Minibinder design against a potassium/proton antiporter regulatory subunit

A proline, set in a loop between an alanine and a glycine, stood out in a site whose strands were rich in valine and alanine. The site belonged to the target, a CPA2 family potassium/proton antiporter regulatory subunit from Micrococcales, or possibly one domain of it.

Target sequence: MQITQTLLPGVGMRYDMTTARGVPLSVVVHREGQADLCVLDRDDPDDVRLQLALNEDEVDALAELLGAARIAEGLLDVTRAIPGLETARLAIEPGSPFAGHPLGSTRARTLTGCSIVAIVRGDDVVAAPGPDERLEAGDVLVVVGSATGIDQLRVRLQPA

The starting binder had 63 residues and two helices: SNEIFFRQLLYLYFQIKETEEELARVERDPSSSRREIRRVRRKLRFLEYRFKFVVRYLVRNNQ

This is the structural model for those sequences.
Amino acid sequence: MQITQTLLPGVGMRYDMTTARGVPLSVVVHREGQADLCVLDRDDPDDVRLQLALNEDEVDALAELLGAARIAEGLLDVTRAIPGLETARLAIEPGSPFAGHPLGSTRARTLTGCSIVAIVRGDDVVAAPGPDERLEAGDVLVVVGSATGIDQLRVRLQPA
Amino acid sequence: SNEIFFRQLLYLYFQIKETEEELARVERDPSSSRREIRRVRRKLRFLEYRFKFVVRYLVRNNQ
Repeated sequence: MQITQTLLPGVGMRYDMTTARGVPLSVVVHREGQADLCVLDRDDPDDVRLQLALNEDEVDALAELLGAARIAEGLLDVTRAIPGLETARLAIEPGSPFAGHPLGSTRARTLTGCSIVAIVRGDDVVAAPGPDERLEAGDVLVVVGSATGIDQLRVRLQPA
Repeated sequence: SNEIFFRQLLYLYFQIKETEEELARVERDPSSSRREIRRVRRKLRFLEYRFKFVVRYLVRNNQ
């Protein structure tokens, strides 16, 4: 597959490609960040079958949606070099030694190899929490790690 | 199967971390425009929104 680029003076850049099924696609990205996406007829390229005007935020959102799985496959290839990578939900019980303490005090990555990627607190989610995020009883940690590492972290988080 | 959502979870997590680093860099750099800083902040907020949606889905649908 080949993408053709054309400079549109005073407007932006035009990208043309043809899909594997033979559908011509034209994308004009304007200097201000908005875009026009055109799907053309395979038998008559002057016949526009679909035209979408996207603002800058919509362009960014669509680019992220289209690229997410392919980038994640690359990241998963790297993480698949770590055998048995799993997710788990680990609750912070009222008697946990970490209730009321910073997330970093768990030393989860250092001691267990696990990453704590989210905290679920009722209806709220703390995304990608930093080490200073305070843990509370009732929190559910979303954890990524090996089965062994997750078991080790579970034991660490339990009440004494 | 939750593999598609697990892939999205990991992708968004790493994108959030990378964008947090980018934000720190542009905020530190006196040559960065306020427009560029706002663009990176918007990107980070949208990534967090998407990430939170995936987390809520996985938590609610893995029972």

All structures here, and all gains, losses and ties, were computed estimates rather than measurements. Each mutant was made from the running best, initially the starting binder. Target residues are marked as such, and all others are the binder's.

The first mutant had alanine in place of Phe6, glutamate in place of Lys17 and arginine in place of Lys43. On helix 1, Phe6 had rested on target Thr87, and Lys17 had hydrogen-bonded to the backbone of target Ala128. On helix 2, Lys43 had grazed target Glu64. The replacements were predicted to render the binder less potent. No reliable pose emerged. Glutamate cannot donate a hydrogen bond to a backbone carbonyl as lysine can, which may have contributed.

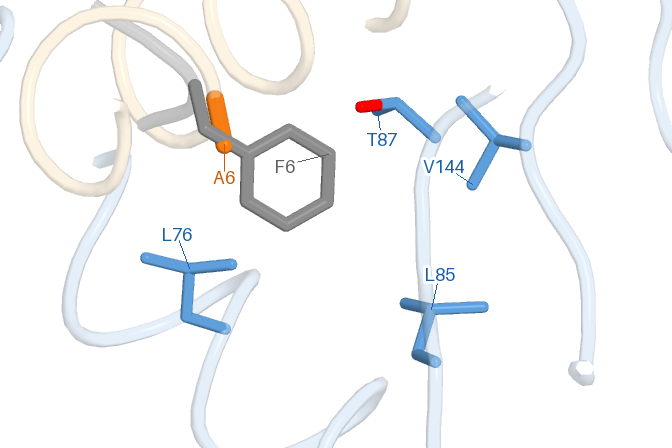
Alanine (orange) in place of Phe6 (gray), overlaid on the earlier pose with target Leu85, Thr87 and Val144 (blue). In every panel, a dashed line is a polar contact in that particular model; a bond that most other predictions lack is treated as absent in the text.

Next came arginine in place of Gln15, which had skimmed target Glu64, and leucine in place of Phe51, which had lain against target Val117, Ala118 and Ala127. The modelled complex held together more tightly than the running best, and both replacements were kept. Arg15 formed a salt bridge with target Glu64, while Leu51 retained only target Ala127. Leu9, Tyr13 and Leu47 gained contacts with target Val117, Ser115 and Glu64, respectively. The charge pair may have helped, or the smaller leucine may have let the helices settle closer.

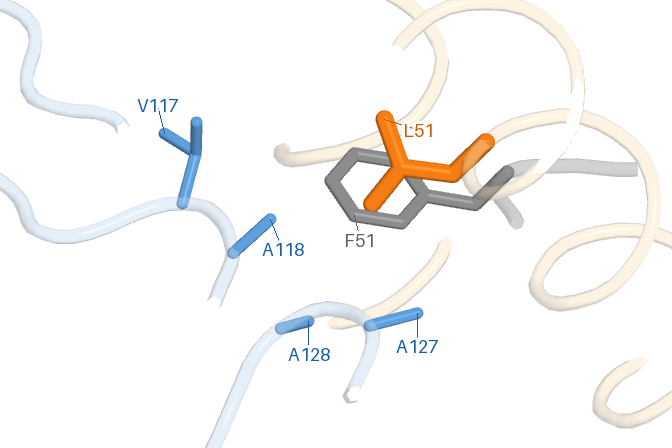
Leucine in place of Phe51, with target Val117, Ala118, Ala127 and Ala128.

Glutamate in place of Phe14 and valine in place of Ile16 changed helix 1 residues that had touched target Leu75 and Ala128, respectively. Due to this pair, the predicted interaction was severely undermined. The binder could not be placed with confidence, perhaps because a charge now sat where a ring had met a nonpolar side chain.

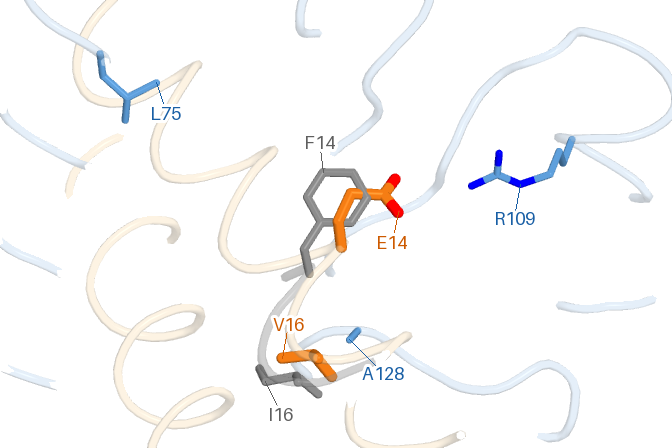
Glutamate in place of Phe14 and valine in place of Ile16, with target Leu75, Arg109 and Ala128.

Another mutant had methionine in place of Phe6, by then nestled among target Leu85, Thr87 and Val144, and valine in place of Arg56, which had leaned on target Val125. In simulations, it was predicted to bind far less favorably than the running best. Its pose was uncertain, so contacts could not explain the loss.

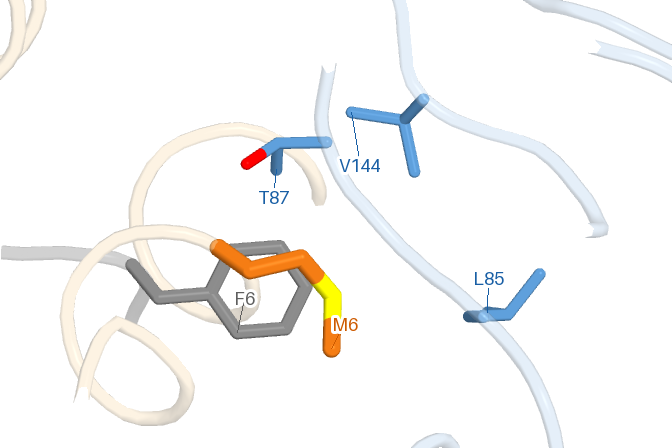
Methionine in place of Phe6, with target Leu85, Thr87 and Val144.

Helix 2 then received glycine in place of Lys52, alanine in place of Val55 and glutamine in place of Arg56. All three had touched target Val125, with Lys52 also reaching target Ala127 and Val55 target Ala118. Per the model, the replacements probably impaired recognition. The binder took a different pose, with Gln56 on target Leu85 and Val144, and Gly52 and Ala55 making only faint contact. Shortening these side chains likely removed the surface that had covered target Val125, and glycine also tends to loosen helices.

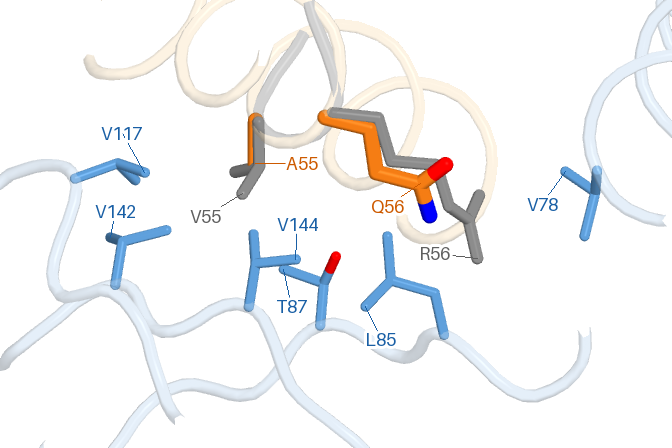
Alanine in place of Val55 and glutamine in place of Arg56, with target Leu85, Thr87, Val117 and Val144.

The next mutant carried tryptophan in place of Arg7, isoleucine in place of Leu9 and tyrosine in place of Phe46. Arg7 had lain on target Leu76, near the like charge of target Arg80. Leu9 had met target Val117, and Phe46 had brushed target Leu65. The changes rendered the binder less potent in the prediction. The pose shifted, with Trp7 bonding to the backbone of target Glu64 and covering target Gly67, Ala68, Ile71 and Val78. Tyr11 lost its hold on target Glu64, Ala68 and Ile71, so the large ring apparently gained contacts at a neighbor's expense.

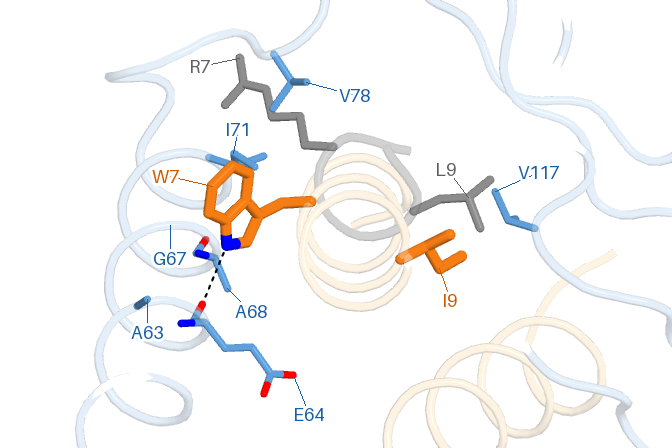
Tryptophan in place of Arg7 and isoleucine in place of Leu9, with target Glu64, Ala68, Ile71 and Val117.

Alanine in place of Phe6 was then combined with phenylalanine in place of Arg42 and isoleucine in place of Val59. Phe6 had contacted target Leu85, Thr87 and Val144, Arg42 had formed a salt bridge with target Asp57, and Val59 had made a backbone hydrogen bond to target Arg89. The computed complex was far tighter than the running best, and all three replacements were carried forward. Ala6 sat against target Leu85 and Glu86, Ile59 reached target Val120, and Phe42 had no lasting contact. Arg7 left the vicinity of target Arg80 for target Leu85, Leu9 gained target Val144, and Val55 traded target Ala118 for Val142. A small residue at position 6 plausibly let helix 1 approach the strands while isoleucine extended the nonpolar contact, though no replacement was tested alone.

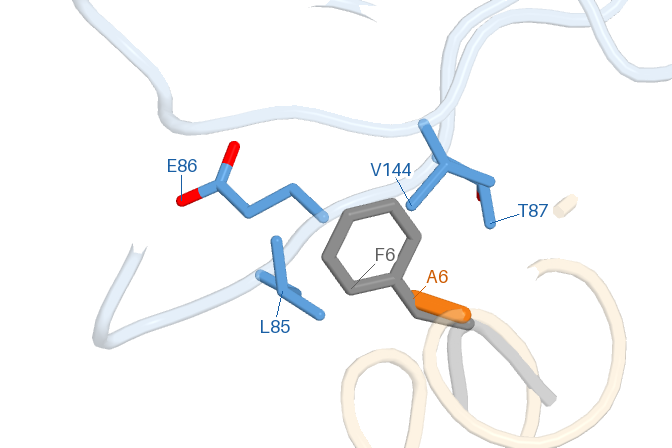
Alanine in place of Phe6, with target Leu85, Glu86, Thr87 and Val144.

Glutamine in place of Glu3 and tyrosine in place of Phe14 followed. Glu3 had lightly touched target Gly84 and Leu85, as Phe14 had target Thr79, Arg109 and Ser115. With these replacements, the modelled interaction was undermined. Tyr14 hydrogen-bonded to target Arg109, but Arg7 came off target Leu85. The new bond may not have repaid the lost packing and the cost of taking a hydroxyl out of water.

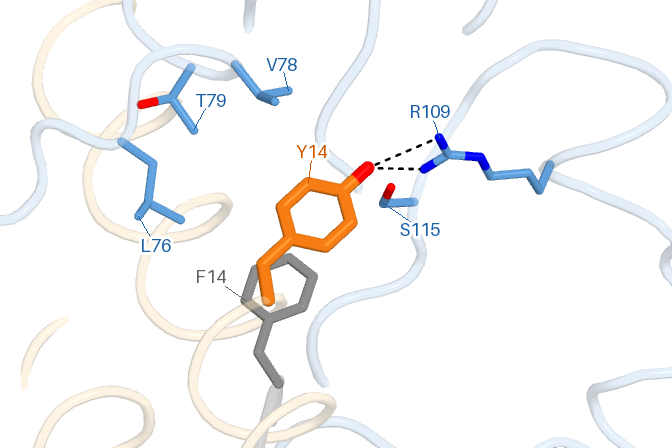
Tyrosine in place of Phe14, with target Thr79, Arg109 and Ser115.

A further mutant had tyrosine in place of Phe42, which had no steady partner, and tryptophan in place of Lys52, which had spanned target Val125 and Ala127. In simulations, its computed binding was much less favorable than that of the running best. Tyr42 stayed free, and Trp52 kept only target Val125. The pose shifted, giving Arg7 bonds to the target backbone but pulling Tyr11 off target Ile71 and Val55 off target Val142. The bulky ring may have fitted this strand less well than a slender lysine.

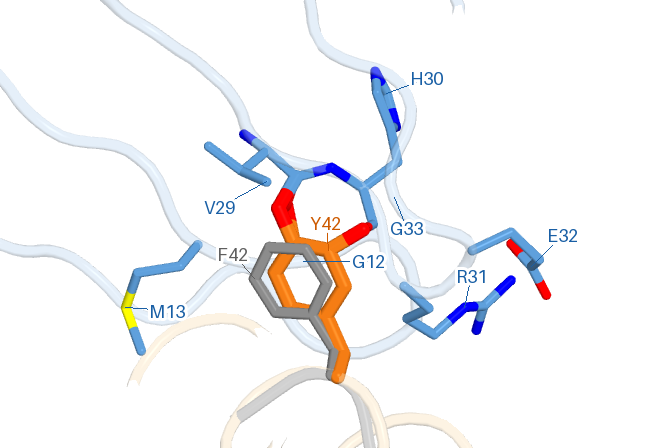
Tyrosine in place of Phe42, with target His30, Arg31 and Glu32.

Phenylalanine in place of Ala6, valine in place of Arg15 and tyrosine in place of Lys17 all fell on helix 1. Ala6 had rested on target Leu85 and Glu86, Arg15 had by then only grazed target Ile71, and Lys17 had bonded to the backbone of target Ala128 and Pro129. Per the model, recognition was probably greatly impaired. No dependable pose was found. Crowding at position 6 and loss of the lysine's bonds were both plausible causes.

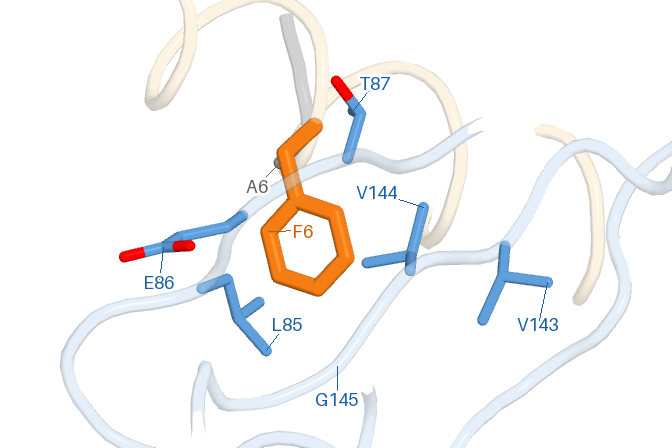
Phenylalanine in place of Ala6, overlaid on the earlier pose with target Leu85, Glu86 and Thr87.

Histidine in place of Arg7 and phenylalanine in place of Leu10 altered residues that had met target Leu85 and Val144, respectively. The pair left the binder's predicted potency about the same. Both contacts survived. His7 added target Thr79 and a bond to the backbone of target Ile82, and Phe10 added target Ile82 and Leu85. This edge seemed to have room for rings without rewarding them, and the mutant was not kept.

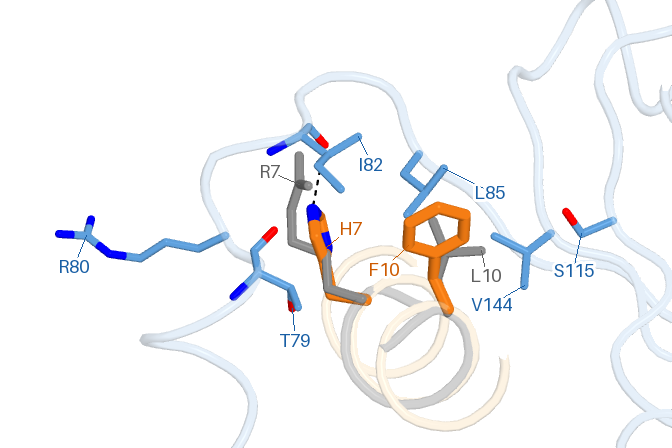
Histidine in place of Arg7 and phenylalanine in place of Leu10, with target Thr79, Ile82, Leu85 and Val144.

Phenylalanine in place of Ala6, beside target Leu85 and Glu86, was also paired with valine in place of Ile59, which had lain on target Val120. The predicted complex was far looser than the running best. Phe6 touched target Glu86 and Thr87, while Val59 hardly reached target Val120. Arg7, Leu9 and Lys17 lost their packing against target Leu85, Val144 and Ala128, respectively. Since Phe42 was still present, this reversal suggested that the earlier gain had depended on Ala6, Ile59 or both.

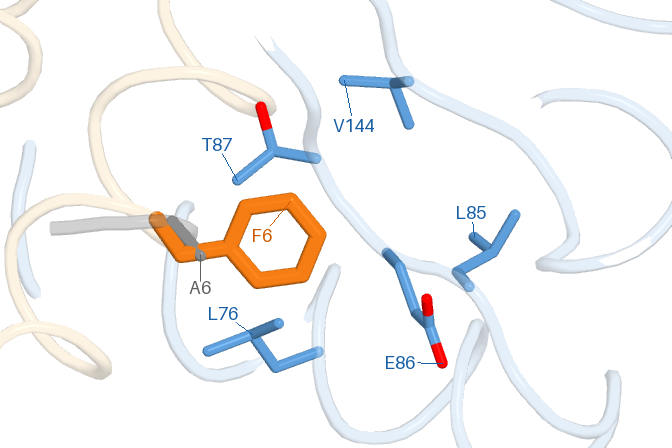
Phenylalanine in place of Ala6, with target Leu85, Glu86, Thr87 and Val144.

The next mutant had alanine in place of Leu9, phenylalanine in place of Tyr13 and glutamine in place of Tyr57. Leu9 had covered target Val117 and Val144, Tyr13 had covered target Val117 and Ala128, and Tyr57 had lacked a steady contact. Due to these changes, the computed interaction was weakened. Phe13 kept the tyrosine's partners, but Ala9 scarcely reached the two valines, making lost nonpolar packing a likely cause.

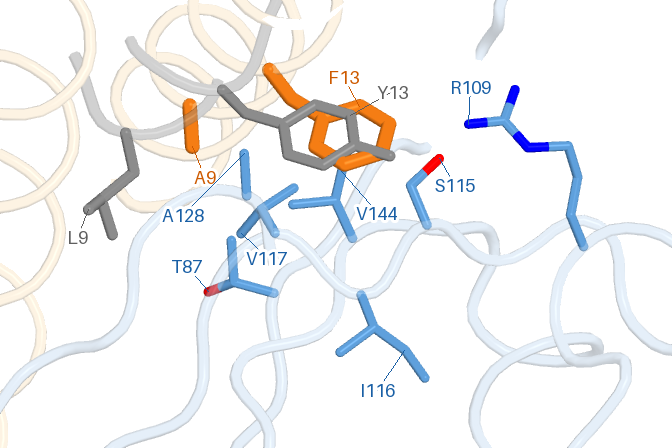
Alanine in place of Leu9 and phenylalanine in place of Tyr13, with target Val117, Ala128 and Val144.

Tyrosine in place of Phe5 and valine in place of Asn62 lay near the binder's ends, where the old residues had just brushed target Thr87 and Arg89, respectively. In simulations, the mutant was predicted to bind about as favorably as the running best, and it was not adopted. Tyr5 made no steady contact, and Val62 formed a backbone hydrogen bond with target Arg89. Both side chains were probably too peripheral to matter much.

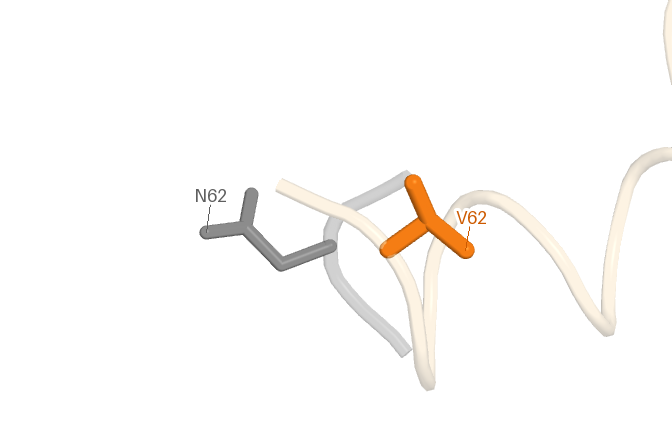
Valine in place of Asn62, with no target residue near enough to be drawn.

Then came glutamate in place of Leu9, arginine in place of Phe14 and serine in place of Leu51. Leu9 had sat on target Val117 and Val144, Phe14 had skimmed target Thr79, Arg109 and Ser115, and Leu51 had met target Ala127. Per the model, the replacements probably impaired recognition severely. There was no trustworthy pose. Burying polar groups against valine and alanine was likely costly, and Arg14 may also have been repelled by target Arg109.

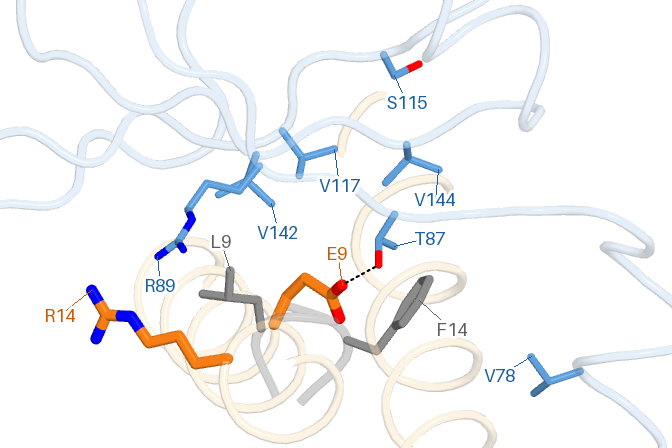
Glutamate in place of Leu9 and arginine in place of Phe14, with target Ser115, Val117 and Val144.

Lysine in place of Arg15, which had grazed target Ile71, came with glutamate in place of Lys52, which had stretched over target Val125 and Ala127. These were predicted to make the binder less potent. Lys15 had no steady partner, and Glu52 reached only target Val125. The shorter side chain covered less of the strand, and its charge may have suited nearby target Asp123 and Asp124 poorly.

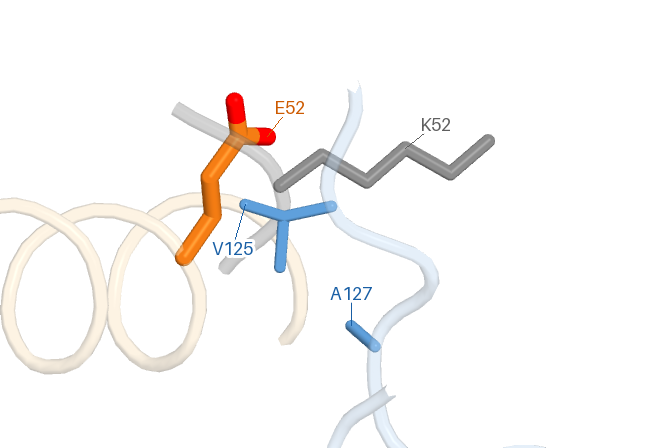
Glutamate in place of Lys52, with target Val125 and Ala127.

Another mutant combined asparagine in place of Ile4, isoleucine in place of Leu9 and methionine in place of Tyr49. Only Leu9 had made steady contacts, with target Val117 and Val144. The complex was predicted to hold together less tightly than the running best. Ile9 kept both valines and the other two residues stayed free, so the contacts did not explain the result.

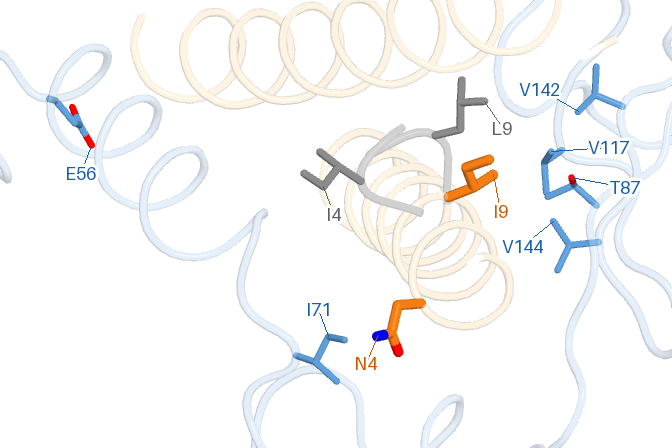
Asparagine in place of Ile4 and isoleucine in place of Leu9, with target Thr87, Val117 and Val144.

Serine in place of Ala6 was tried with glutamine in place of Arg50 and lysine in place of Leu58. Ala6 had abutted target Leu85 and Glu86, Arg50 had made no lasting contact, and Leu58 had brushed target Thr87. Due to the three replacements, the predicted interaction was undermined. Ser6 kept the alanine's partners and hydrogen-bonded to target Thr87, but Arg7 lost target Leu85, Val55 lost target Val142, and Lys58 stood free. The polar bonds apparently did not make up for the lost packing.

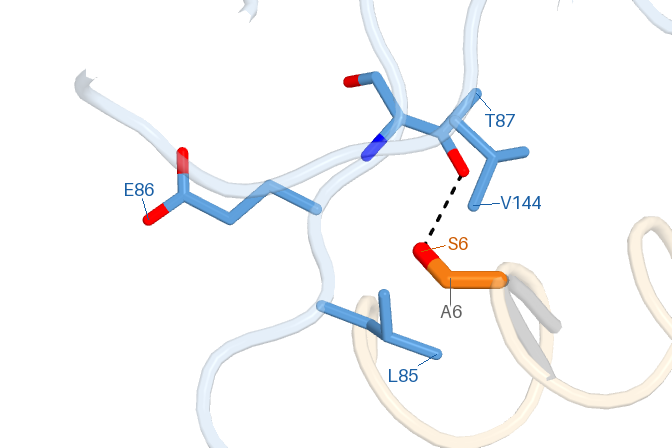
Serine in place of Ala6, with target Leu85, Glu86 and Thr87.

Serine in place of Phe5, leucine in place of Lys17 and leucine in place of Glu48 made up the next mutant. Phe5 had skimmed target Thr87, Lys17 had bonded to the backbone of target Ala128 and Pro129, and Glu48 had rested on target Ala127. In simulations, the mutant was predicted to bind less favorably than the running best. Ser5 and Leu48 kept their predecessors' contacts, but Leu17 let go of the loop, so the missing hydrogen bond donor was the likeliest cause.

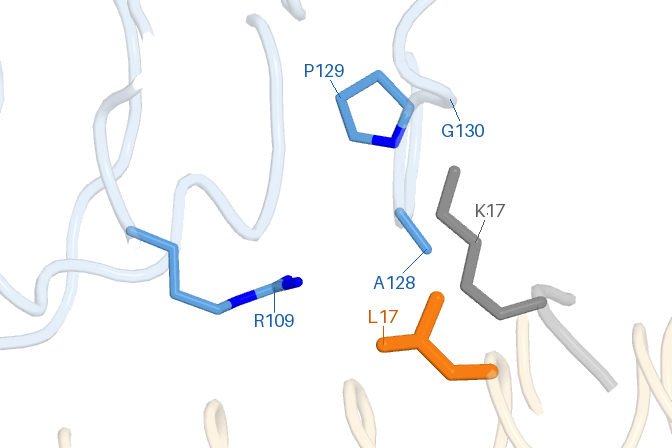
Leucine in place of Lys17, with target Ala128, Pro129 and Gly130.

The best design overall was the seventh mutant, predicted to bind far better than the start. It had alanine in place of Phe6, arginine in place of Gln15, phenylalanine in place of Arg42, leucine in place of Phe51 and isoleucine in place of Val59.

Final sequence: SNEIFARQLLYLYFRIKETEEELARVERDPSSSRREIRRVRFKLRFLEYRLKFVVRYLIRNNQ

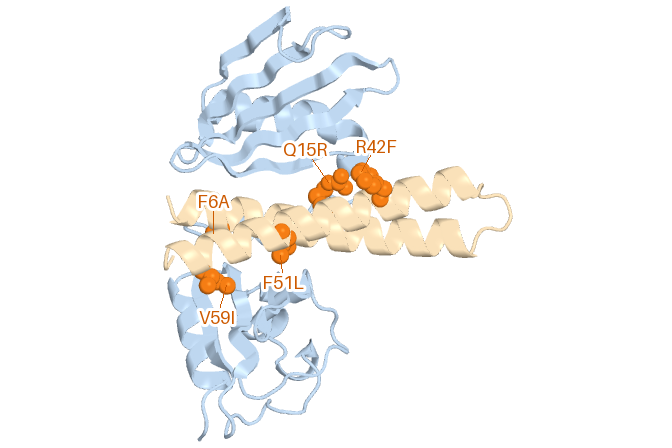
The final complex, with the target pale blue, the binder pale orange and the side chains that differ from the start as orange spheres.

The predictions favored a binder that covered the target's nonpolar strands closely, although replacements always came in groups and each position's role remained an inference. On helix 1, they favored a small alanine at position 6 against target Leu85 and Glu86, leucine at 9 over target Val117 and Val144, a hydrophobic residue at 10, an aromatic ring at 13, and lysine at 17 to bond with the backbone of target Ala128 and Pro129. On helix 2, they favored leucine at 51 on target Ala127, long lysine and arginine side chains at 52 and 56 around target Val125, valine at 55 against target Val125 and Val142, and isoleucine at 59 on target Val120. They disfavored bulk at 6 in the final pose, a short or charged residue at 9, added polarity at 14, loss of the lysine at 17 or 52, and new hydrogen bonds gained at the cost of existing packing.